# A minibinder against an archaeal PadR domain

A helix-borne tyrosine, offering both an aromatic face and a hydroxyl, marked the site on the target, the N-terminal domain-containing PadR transcription regulator from unclassified Candidatus Heimdallarchaeota. The binder was an 88-residue miniprotein. Every structure and binding outcome described here came from a prediction model, and none was measured.

Target sequence: MYKDKKYKPVDRLWKKLRLDNLWMWILKLLMEENKYAYELRQEIKERFKFEPATVTSYAVLYRLERQGYVSEASRSKTPNRKYYEITDLGKEAFELAKKVLNGTMTELLETTE

Starting binder: SKEEIREFKKKLLKRLYKDIKVLKSPETKKKLGENADEALELYKKLVKEAEELGDESPEEVKDMFLDVYDKIKKDMKIDEAIAAAASQ

Backbone model:
């Protein structure tokens, strides 16, 4: 995590890729396993070392559900918790996001011939 | 405006603390089990985040808080317990 004010644009990039694109990280985790909202927040903090605001995390998750990228899992590990699963549309969106990121790196690494 | 954000914070916090009282009650904990405890932890975080709202927060933040607040109650299956307590 870049905290040095000397590198402000890099810190902004780091934050933009994570906080402003939290949906990507949520979809990554749901690709691995169905989870409920609290688990998603905890795992993002522990594995990826950033902590979105609680309200933002739920707002993004509800938007993903409303737009059809995730849905309530038909079976959950505990009966009183709403588990989310990624949909086929969500899997497609995640794959496209990876292509966008890879394409961006390819272009940035290009040298003039 | 600054005044509208301050009034929103007061109103939202009042609602959150009222719901926290319901979630702490023995009746609610008996009915909801672990969901009551998780909801309580979530409400405490919402309280902290609402208290941290600055006077210059965008108007959209108010709608986001209200939308999330309403949907959390439904998704965690506590909306009926809260509504029943409000009718008493």
């Amino acid at each position: 995590m870049y905290k040095d004010k000397k590198y402000k644009p890099v810190d902004r990039l780091w934050k933009k890729l994570r906080l402003d694109n939290l949906w990507m990280w949520i979809l990554k985790l749901l690709m691995e396993e169905n989870k409920y909202a609290y688990e998603l927040r905890q795992e993002i903090k522990e594995r990826f070392k950033f902590e979105p605001a609680t309200v933002t995390s739920y707002a993004v998750l509800y938007r993903l559900e409303r737009q059809g990228y995730v849905s309530e899992a038909s079976r959950s590990k505990t009966p009183n918790r709403k588990y989310y699963e990624i949909t086929d549309l969500g899997k497609e969106a995640f794959e496209l996001a990876k292509k966008v990121l890879n394409g961006t790196m390819t272009e940035l690494l290009e040298t003039t011939e | 405006s600054k005044e509208e954000i301050r009034e929103f914070k007061k109103k939202l916090l009042k609602r959150l603390y009222k719901d926290i009282k319901v979630l702490k009650s023995p009746e609610t904990k008996k009915k909801l089990g672990e969901n009551a405890d998780e909801a309580l932890e979530l409400y405490k975080k919402l309280v902290k985040e609402a208290e941290e709202l600055g006077d210059e927060s965008p108007e959209e933040v108010k709608d986001m808080f209200l939308d999330v607040y309403d949907k959390i109650k439904k998704d965690m299956k506590i909306d009926e317990a809260i509504a029943a307590a409000a009718s008493q």

At the start, the binder's third and fourth helices lay across target Val55 and that tyrosine, Tyr58, with polar contacts on either side. Each mutant was made from, and compared with, the best design so far, called the baseline. All mutations were in the binder.

1. After Glu41Pro and Glu49Arg, the binder showed a large predicted loss in affinity. The model could not place it reliably. Binder Glu41 had only grazed target Tyr38, but Glu49 had hydrogen-bonded to target Thr54 and the backbone of Thr54 and Val55. Arginine cannot accept such bonds, and proline may also have disrupted helix 3.

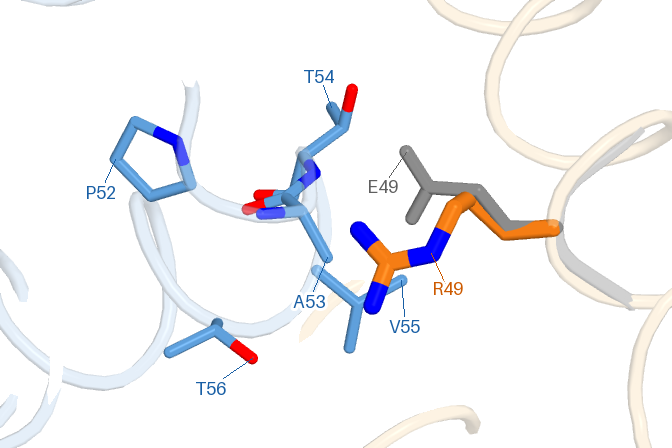
Glu49Arg overlaid on the earlier pose near target Ala53, Thr54 and Val55, with the old side chain gray, the new one orange and target residues blue. These views use one predicted model apiece and draw its polar contacts as dashes; only those that persist from model to model count as bonds in the text.

2. The Asp75Asn mutant was dropped, being predicted to bind far worse. No dependable pose emerged. The aspartate had hydrogen-bonded to target Tyr62 and formed a salt bridge with Lys82. Since asparagine is nearly the same shape, the charge probably helped anchor this baseline.

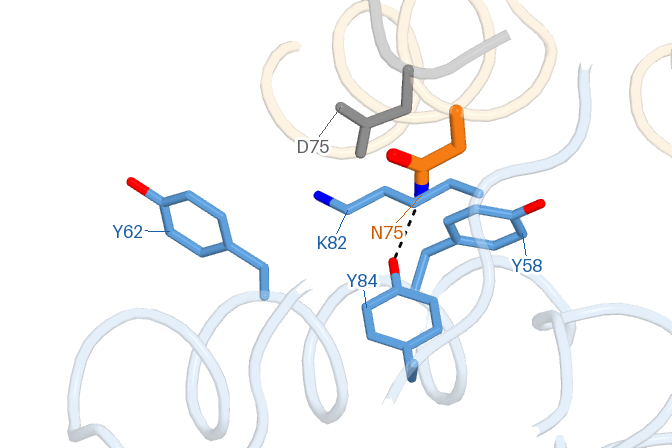
Asp75Asn with target Tyr58, Tyr62, Lys82 and Tyr84.

3. The Asn35Ser, Phe65Ser and Lys71Tyr mutant lost much of its predicted affinity. Its position on the target was uncertain. Binder Asn35 had bonded to the backbone of target Asn80, Phe65 had covered target Val55, and Lys71 had rested on target Tyr62. The serines may have been too short to replace those contacts, but no mutation could be singled out.

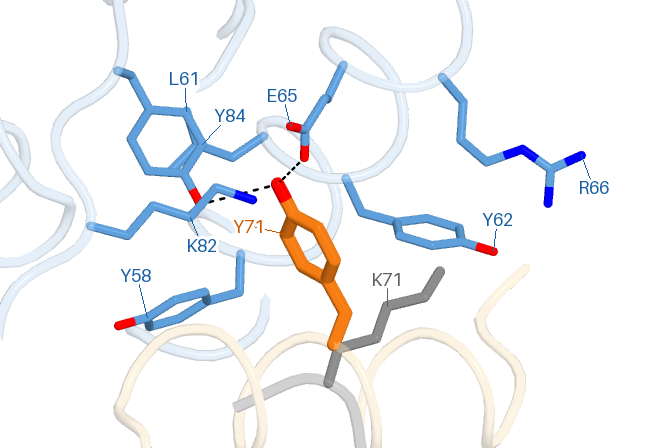
Lys71Tyr with target Tyr58, Tyr62, Glu65 and Arg66.

4. Given Phe65Arg, Ile72Ala and Asp75Ser, the model expected greatly diminished binding. It found no convincing arrangement. Together, the mutations put a charge where phenylalanine had met target Val55, trimmed a hydrophobic contact with target Tyr58 and removed the acid facing target Lys82. Any of these could have been costly.

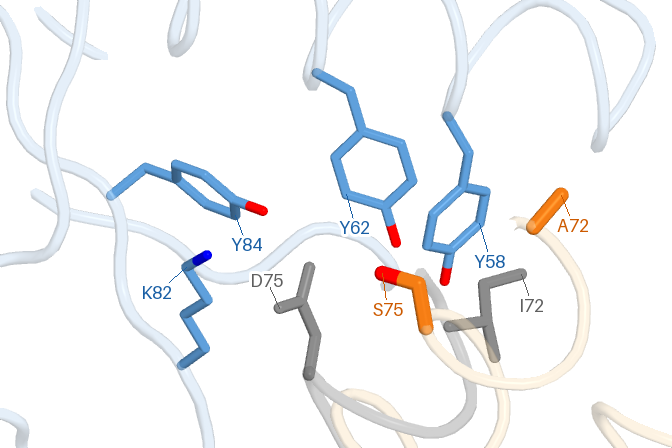
Asp75Ser and Ile72Ala overlaid on the earlier pose, with target Tyr58, Tyr62 and Lys82.

5. After Glu34Gly, Glu49Asn and Lys71Glu, predicted affinity fell far below the baseline. The docking was unresolved. Glycine could not keep the salt bridge to target Arg81, and asparagine may not have reached the backbone of target Thr54 and Val55. Removing the positive charge near target Arg66 looked sensible on paper, but any benefit was hidden.

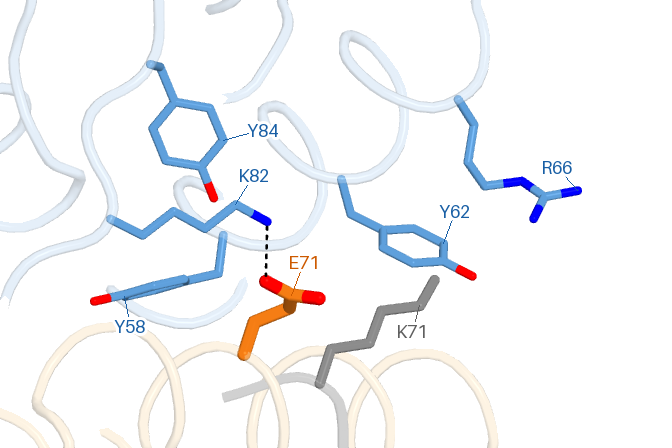
Lys71Glu with target Tyr58, Tyr62 and Arg66.

6. The Ile72Leu and Asp75Phe mutant was set aside, with far weaker computed binding. It had no trustworthy pose. Leucine changed the branching of a side chain against target Tyr58, while phenylalanine removed the polar partner of target Tyr62 and Lys82. Given the Asp75Asn result, losing the acid was a plausible cause.

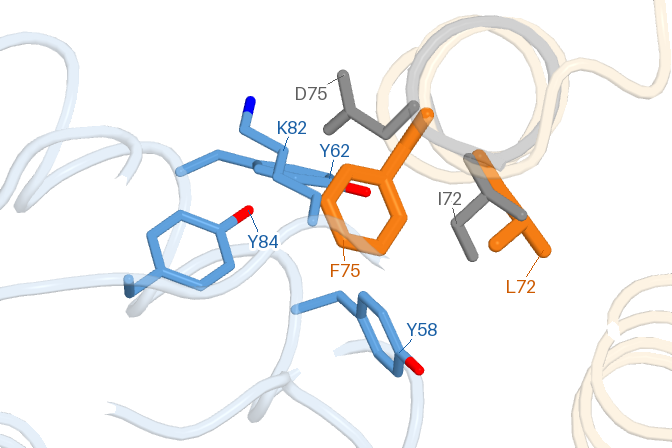
Asp75Phe and Ile72Leu overlaid on the earlier pose, with target Tyr58, Tyr62 and Lys82.

7. The Glu38Gln mutant gained predicted affinity and became the baseline. The glutamate had paired with target Arg81, whereas glutamine lay against target Tyr38. Along helix 3, binder Leu42 also reached target Tyr38, Leu46 met target Thr54, and Lys45 paired with target Glu51. The neutral amide apparently let this helix settle better. Binder Asp75 lost its hydrogen bond to target Tyr62 and its contacts with Lys82, so that salt bridge was not essential in every setting.

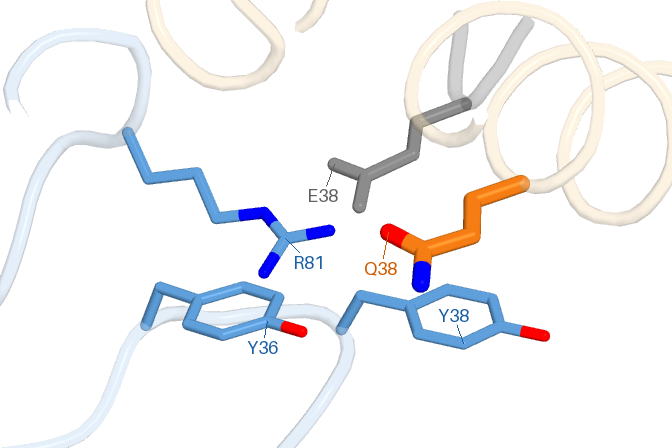
Glu38Gln with target Tyr36, Tyr38 and Arg81.

8. With Leu42Pro and Glu49Asp, the model expected much poorer binding. It could not settle on a complex. Binder Leu42 had touched target Tyr38 and Tyr58, and proline there probably distorted the helix. Aspartate kept the charge at binder position 49 but offered less reach toward target Thr54 and Val55.

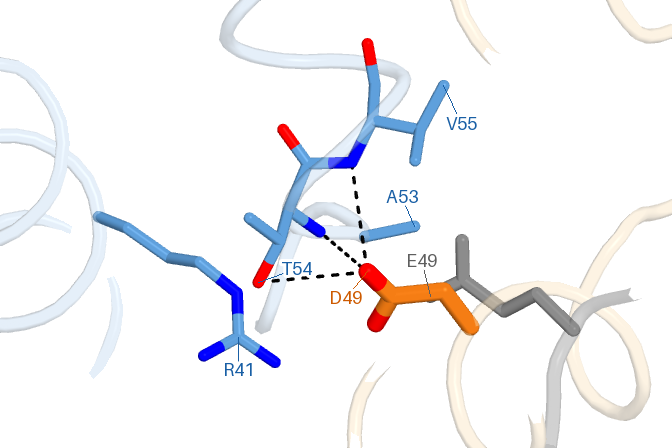
Glu49Asp with target Arg41, Ala53, Thr54 and Val55.

9. After Glu34Tyr, Leu46Phe and Lys71Ile, the binder showed a steep predicted drop in affinity. The tyrosine found no stable partner to replace the salt bridge with target Arg81. The phenylalanine kept target Val55 but lost Thr54, and the isoleucine touched target Tyr58 as well as Tyr62. Binder Asp75 also lost a hydrogen bond to target Tyr84. The added hydrophobic surface seemingly did not repay these losses.

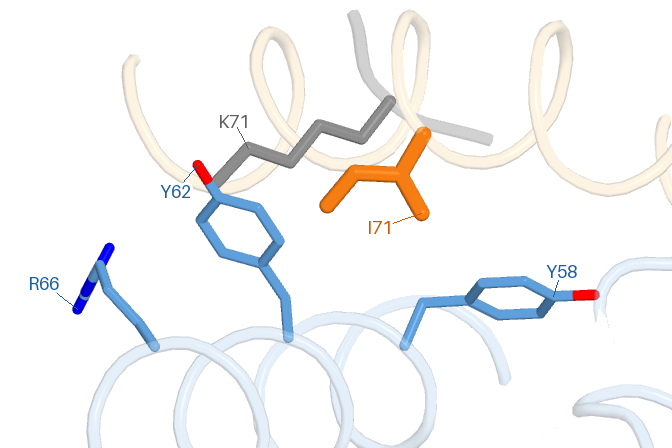
Lys71Ile with target Tyr58, Tyr62 and Arg66.

10. The Lys77Glu mutant was discarded, as it was predicted to bind far worse. From a binder loop, the lysine had lain along target Asn80 and Arg81, but glutamate only brushed Pro79 and Asn80. Binder Asp75 also switched its hydrogen bond from target Tyr84 to Tyr62. An acid near arginine might have seemed attractive, yet no salt bridge formed, and the lysine's long aliphatic stem may have mattered more.

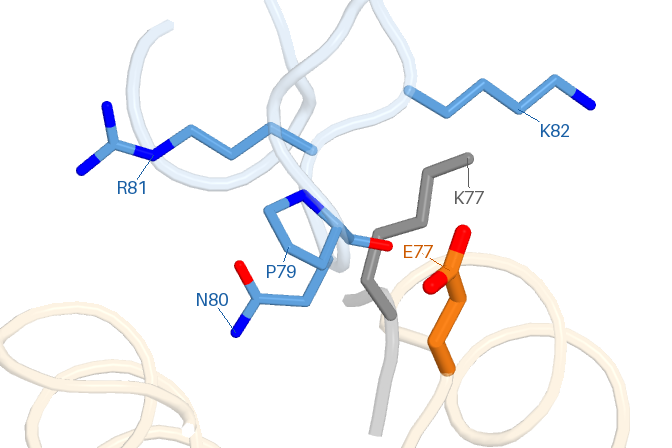
Lys77Glu with target Pro79, Asn80, Arg81 and Lys82.

11. The Glu49Arg mutant lost predicted affinity heavily. The model could not locate it with confidence. This time no proline accompanied the arginine, so the substitution alone sufficed. The glutamate had probably capped the start of the target helix at Thr54 and Val55, where exposed backbone NH groups favor an acid over a bulky cation.

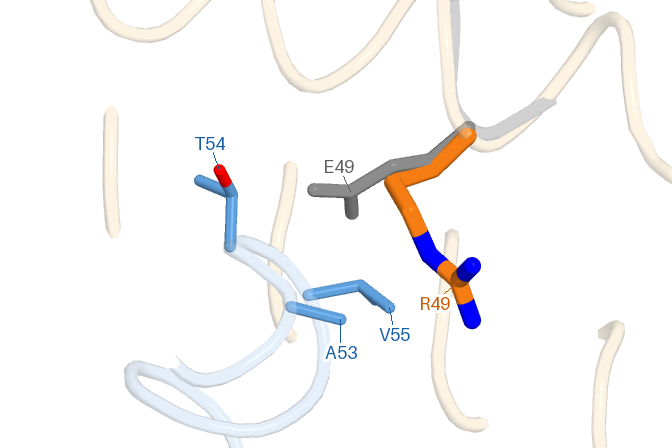
Glu49Arg overlaid on the earlier pose, with target Ala53, Thr54 and Val55.

12. Given Lys45Asp and Met76Leu, the model expected improved binding, and both were carried forward. Binder Lys45 had paired with target Glu51 but sat near the like charges of target Arg41 and Lys45. Aspartate instead formed a salt bridge with target Arg41 and a hydrogen bond to Thr54, whose side-chain bond to binder Glu49 was lost. The methionine had scarcely reached target Tyr58, while leucine nestled against target Tyr36, which binder Gln38 now hydrogen-bonded. Both charge matching and better packing may have contributed.

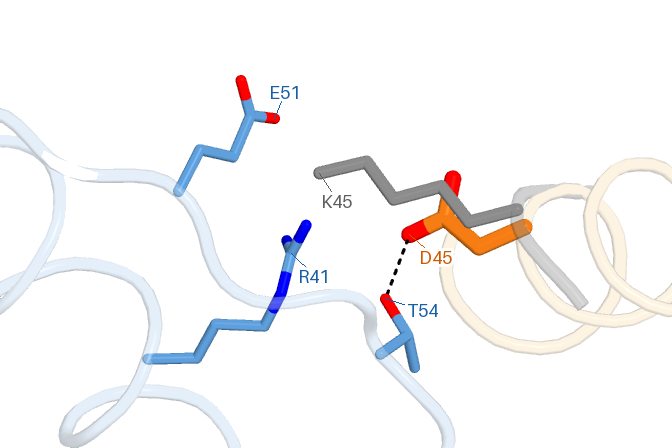
Lys45Asp with target Arg41, Glu51 and Thr54.

13. After Asn35Arg, Gln38Met and Val68Leu, predicted affinity was far below the baseline. No reliable pose remained. Binder Asn35 had hydrogen-bonded to target Asn80 and Arg81, and Gln38 to target Tyr36. Arginine risked repulsion, methionine lacked the amide, and leucine may have crowded the space against target Val55, Tyr58 and Ala59.

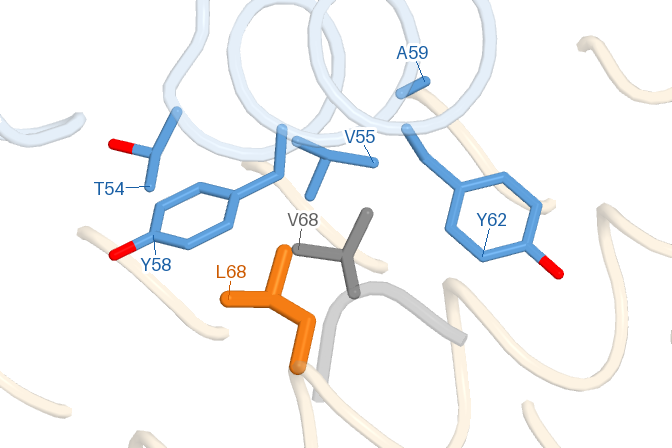
Val68Leu with target Val55, Tyr58 and Ala59.

14. The Leu42Gln, Val68Ala and Lys71Arg mutant was kept as the baseline, being predicted to bind better. Glutamine retained the leucine's contacts with target Tyr38 and Tyr58, added Thr54 and hydrogen-bonded to Tyr58. Alanine still touched target Val55 and Tyr58 but gave up Ala59. Where lysine had simply rested on target Tyr62, arginine also met Tyr58, paired with Glu65 and hydrogen-bonded to Tyr84, despite nearby Lys82. Side chains able both to pack and to hydrogen-bond seemed to suit these tyrosines, though the credit could not be divided.

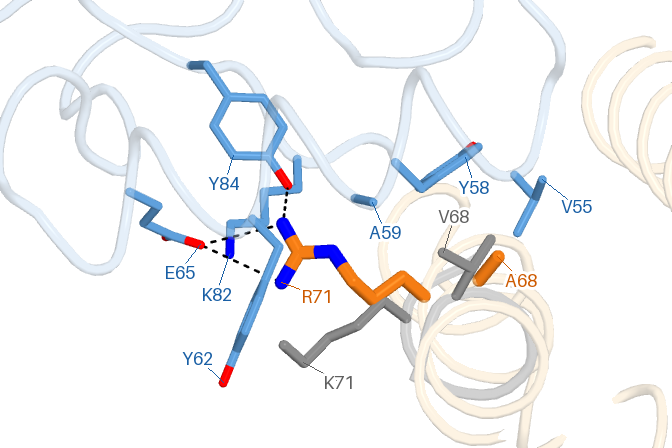
Lys71Arg and Val68Ala with target Val55, Tyr58, Tyr62, Glu65 and Tyr84.

15. The Glu41Ile, Gln42Ile and Ile72Val mutant suffered a large loss of predicted affinity. Both new isoleucines touched target Tyr38, but the hydrogen bonds from these positions to target Tyr38 and Tyr58 disappeared. The valine still met target Tyr58. Farther away, binder Glu34 lost target Arg81 and Leu76 lost target Tyr36. Nonpolar contact was apparently a poor substitute for bonding to the tyrosine hydroxyls.

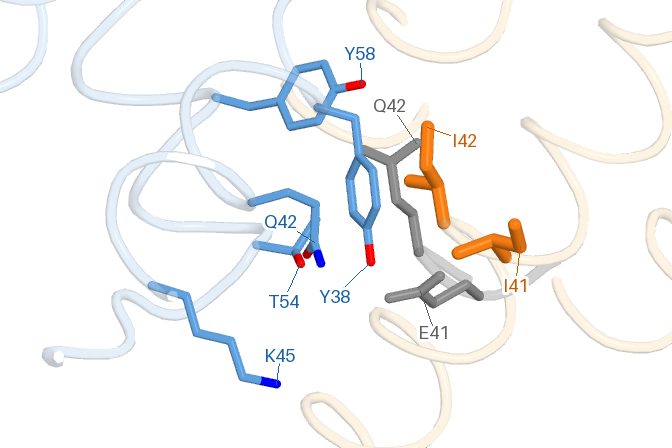
Gln42Ile and Glu41Ile with target Tyr38, Thr54 and Tyr58.

16. With Gln42Asn and Glu49Ala, the model expected sharply reduced binding. Asparagine kept the hydrogen bond to target Tyr58 but no longer lay against that ring or target Tyr38. Alanine made no lasting contact, leaving the backbone of target Thr54 and Val55 without its partner. Both mutations sacrificed reach, and the Glu49Arg result made the missing glutamate a strong suspect.

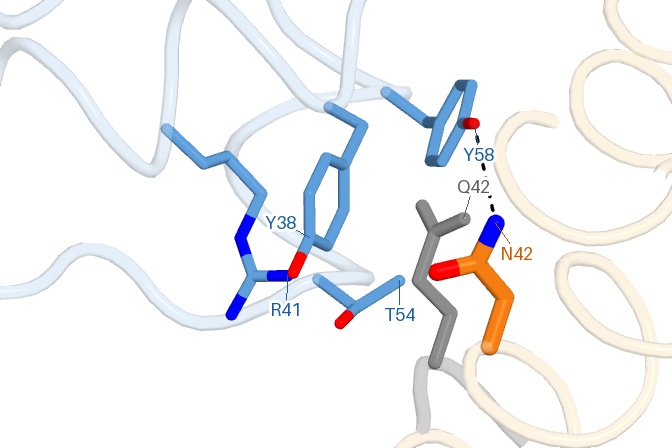
Gln42Asn with target Tyr38, Thr54 and Tyr58.

17. After Gln38Glu and Glu41Lys, the binder showed a large predicted fall in affinity. Both residues stayed against the target but lost their hydrogen bonds, to target Tyr36 and Tyr38 respectively. The glutamate touched target Arg81 without regaining its old salt bridge. Binder Gln42 also lost packing with target Thr54 and Tyr58, suggesting that helix 3 sat less well.

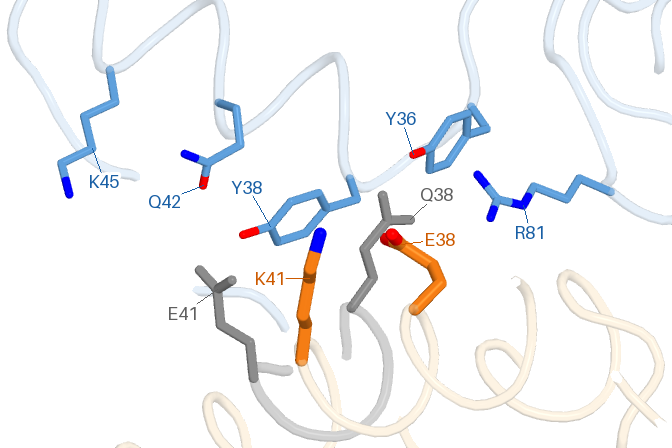
Gln38Glu and Glu41Lys with target Tyr36, Tyr38 and Arg81.

18. The Leu46Met, Arg71Leu and Lys77Phe mutant was dropped, with far worse predicted binding. Methionine kept target Val55 but lost Thr54. Leucine still touched target Tyr58 and Tyr62 but forfeited the bonds to Glu65 and Tyr84. Phenylalanine lay along target Asn80 and Arg81 without the lysine's hydrogen bond to the Pro79 backbone. Most packing survived, so the missing polar bonds were the likelier cause.

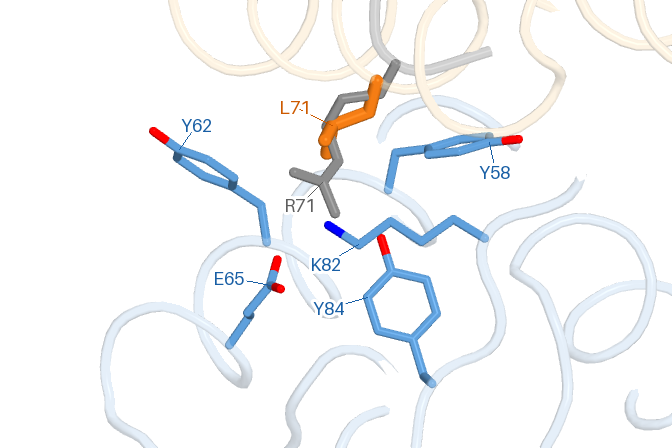
Arg71Leu with target Tyr58, Tyr62, Glu65 and Tyr84.

The best design was mutant 14, carrying Glu38Gln, Leu42Gln, Lys45Asp, Val68Ala, Lys71Arg and Met76Leu. It was predicted to bind far better than the starting design, with a confidently modelled interface.

Final binder: SKEEIREFKKKLLKRLYKDIKVLKSPETKKKLGENADQALEQYKDLVKEAEELGDESPEEVKDMFLDAYDRIKKDLKIDEAIAAAASQ

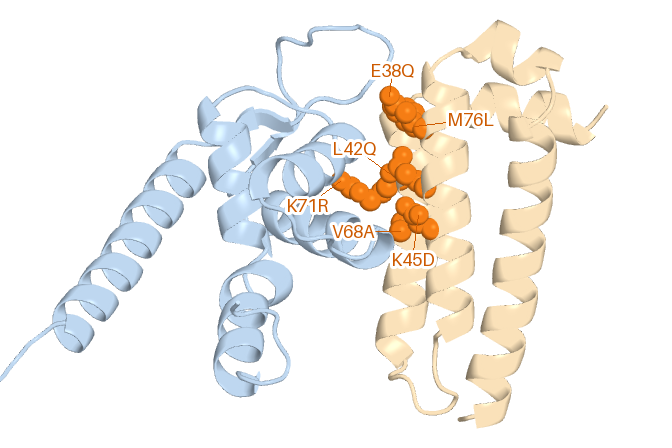
The final complex, with the target pale blue, the binder pale orange and side chains that differ from the start as orange spheres.

The predictions favored a compact hydrophobic center over target Val55 and Tyr58, supplied by binder Leu46, Met64, Phe65, Ala68 and Ile72, with Leu76 against target Tyr36. Around it, they favored side chains that both packed and hydrogen-bonded to the target's tyrosines: Gln38 to Tyr36, Glu41 to Tyr38, Gln42 to Tyr58, and Arg71 and Asp75 to Tyr84. Binder Glu49 met the backbone of target Thr54 and Val55, while Asn35 and Lys77 held the target's Pro79–Arg81 loop. Binder Glu34, Asp45 and Arg71 paired with target Arg81, Arg41 and Glu65, respectively.

The clearest preferences, from single mutations, were for glutamine over glutamate at binder position 38 and against Glu49Arg, Asp75Asn and Lys77Glu. The combined mutants argued more tentatively against prolines in helix 3, shorter side chains at positions 42 and 49, and replacing the polar rim with purely hydrophobic residues.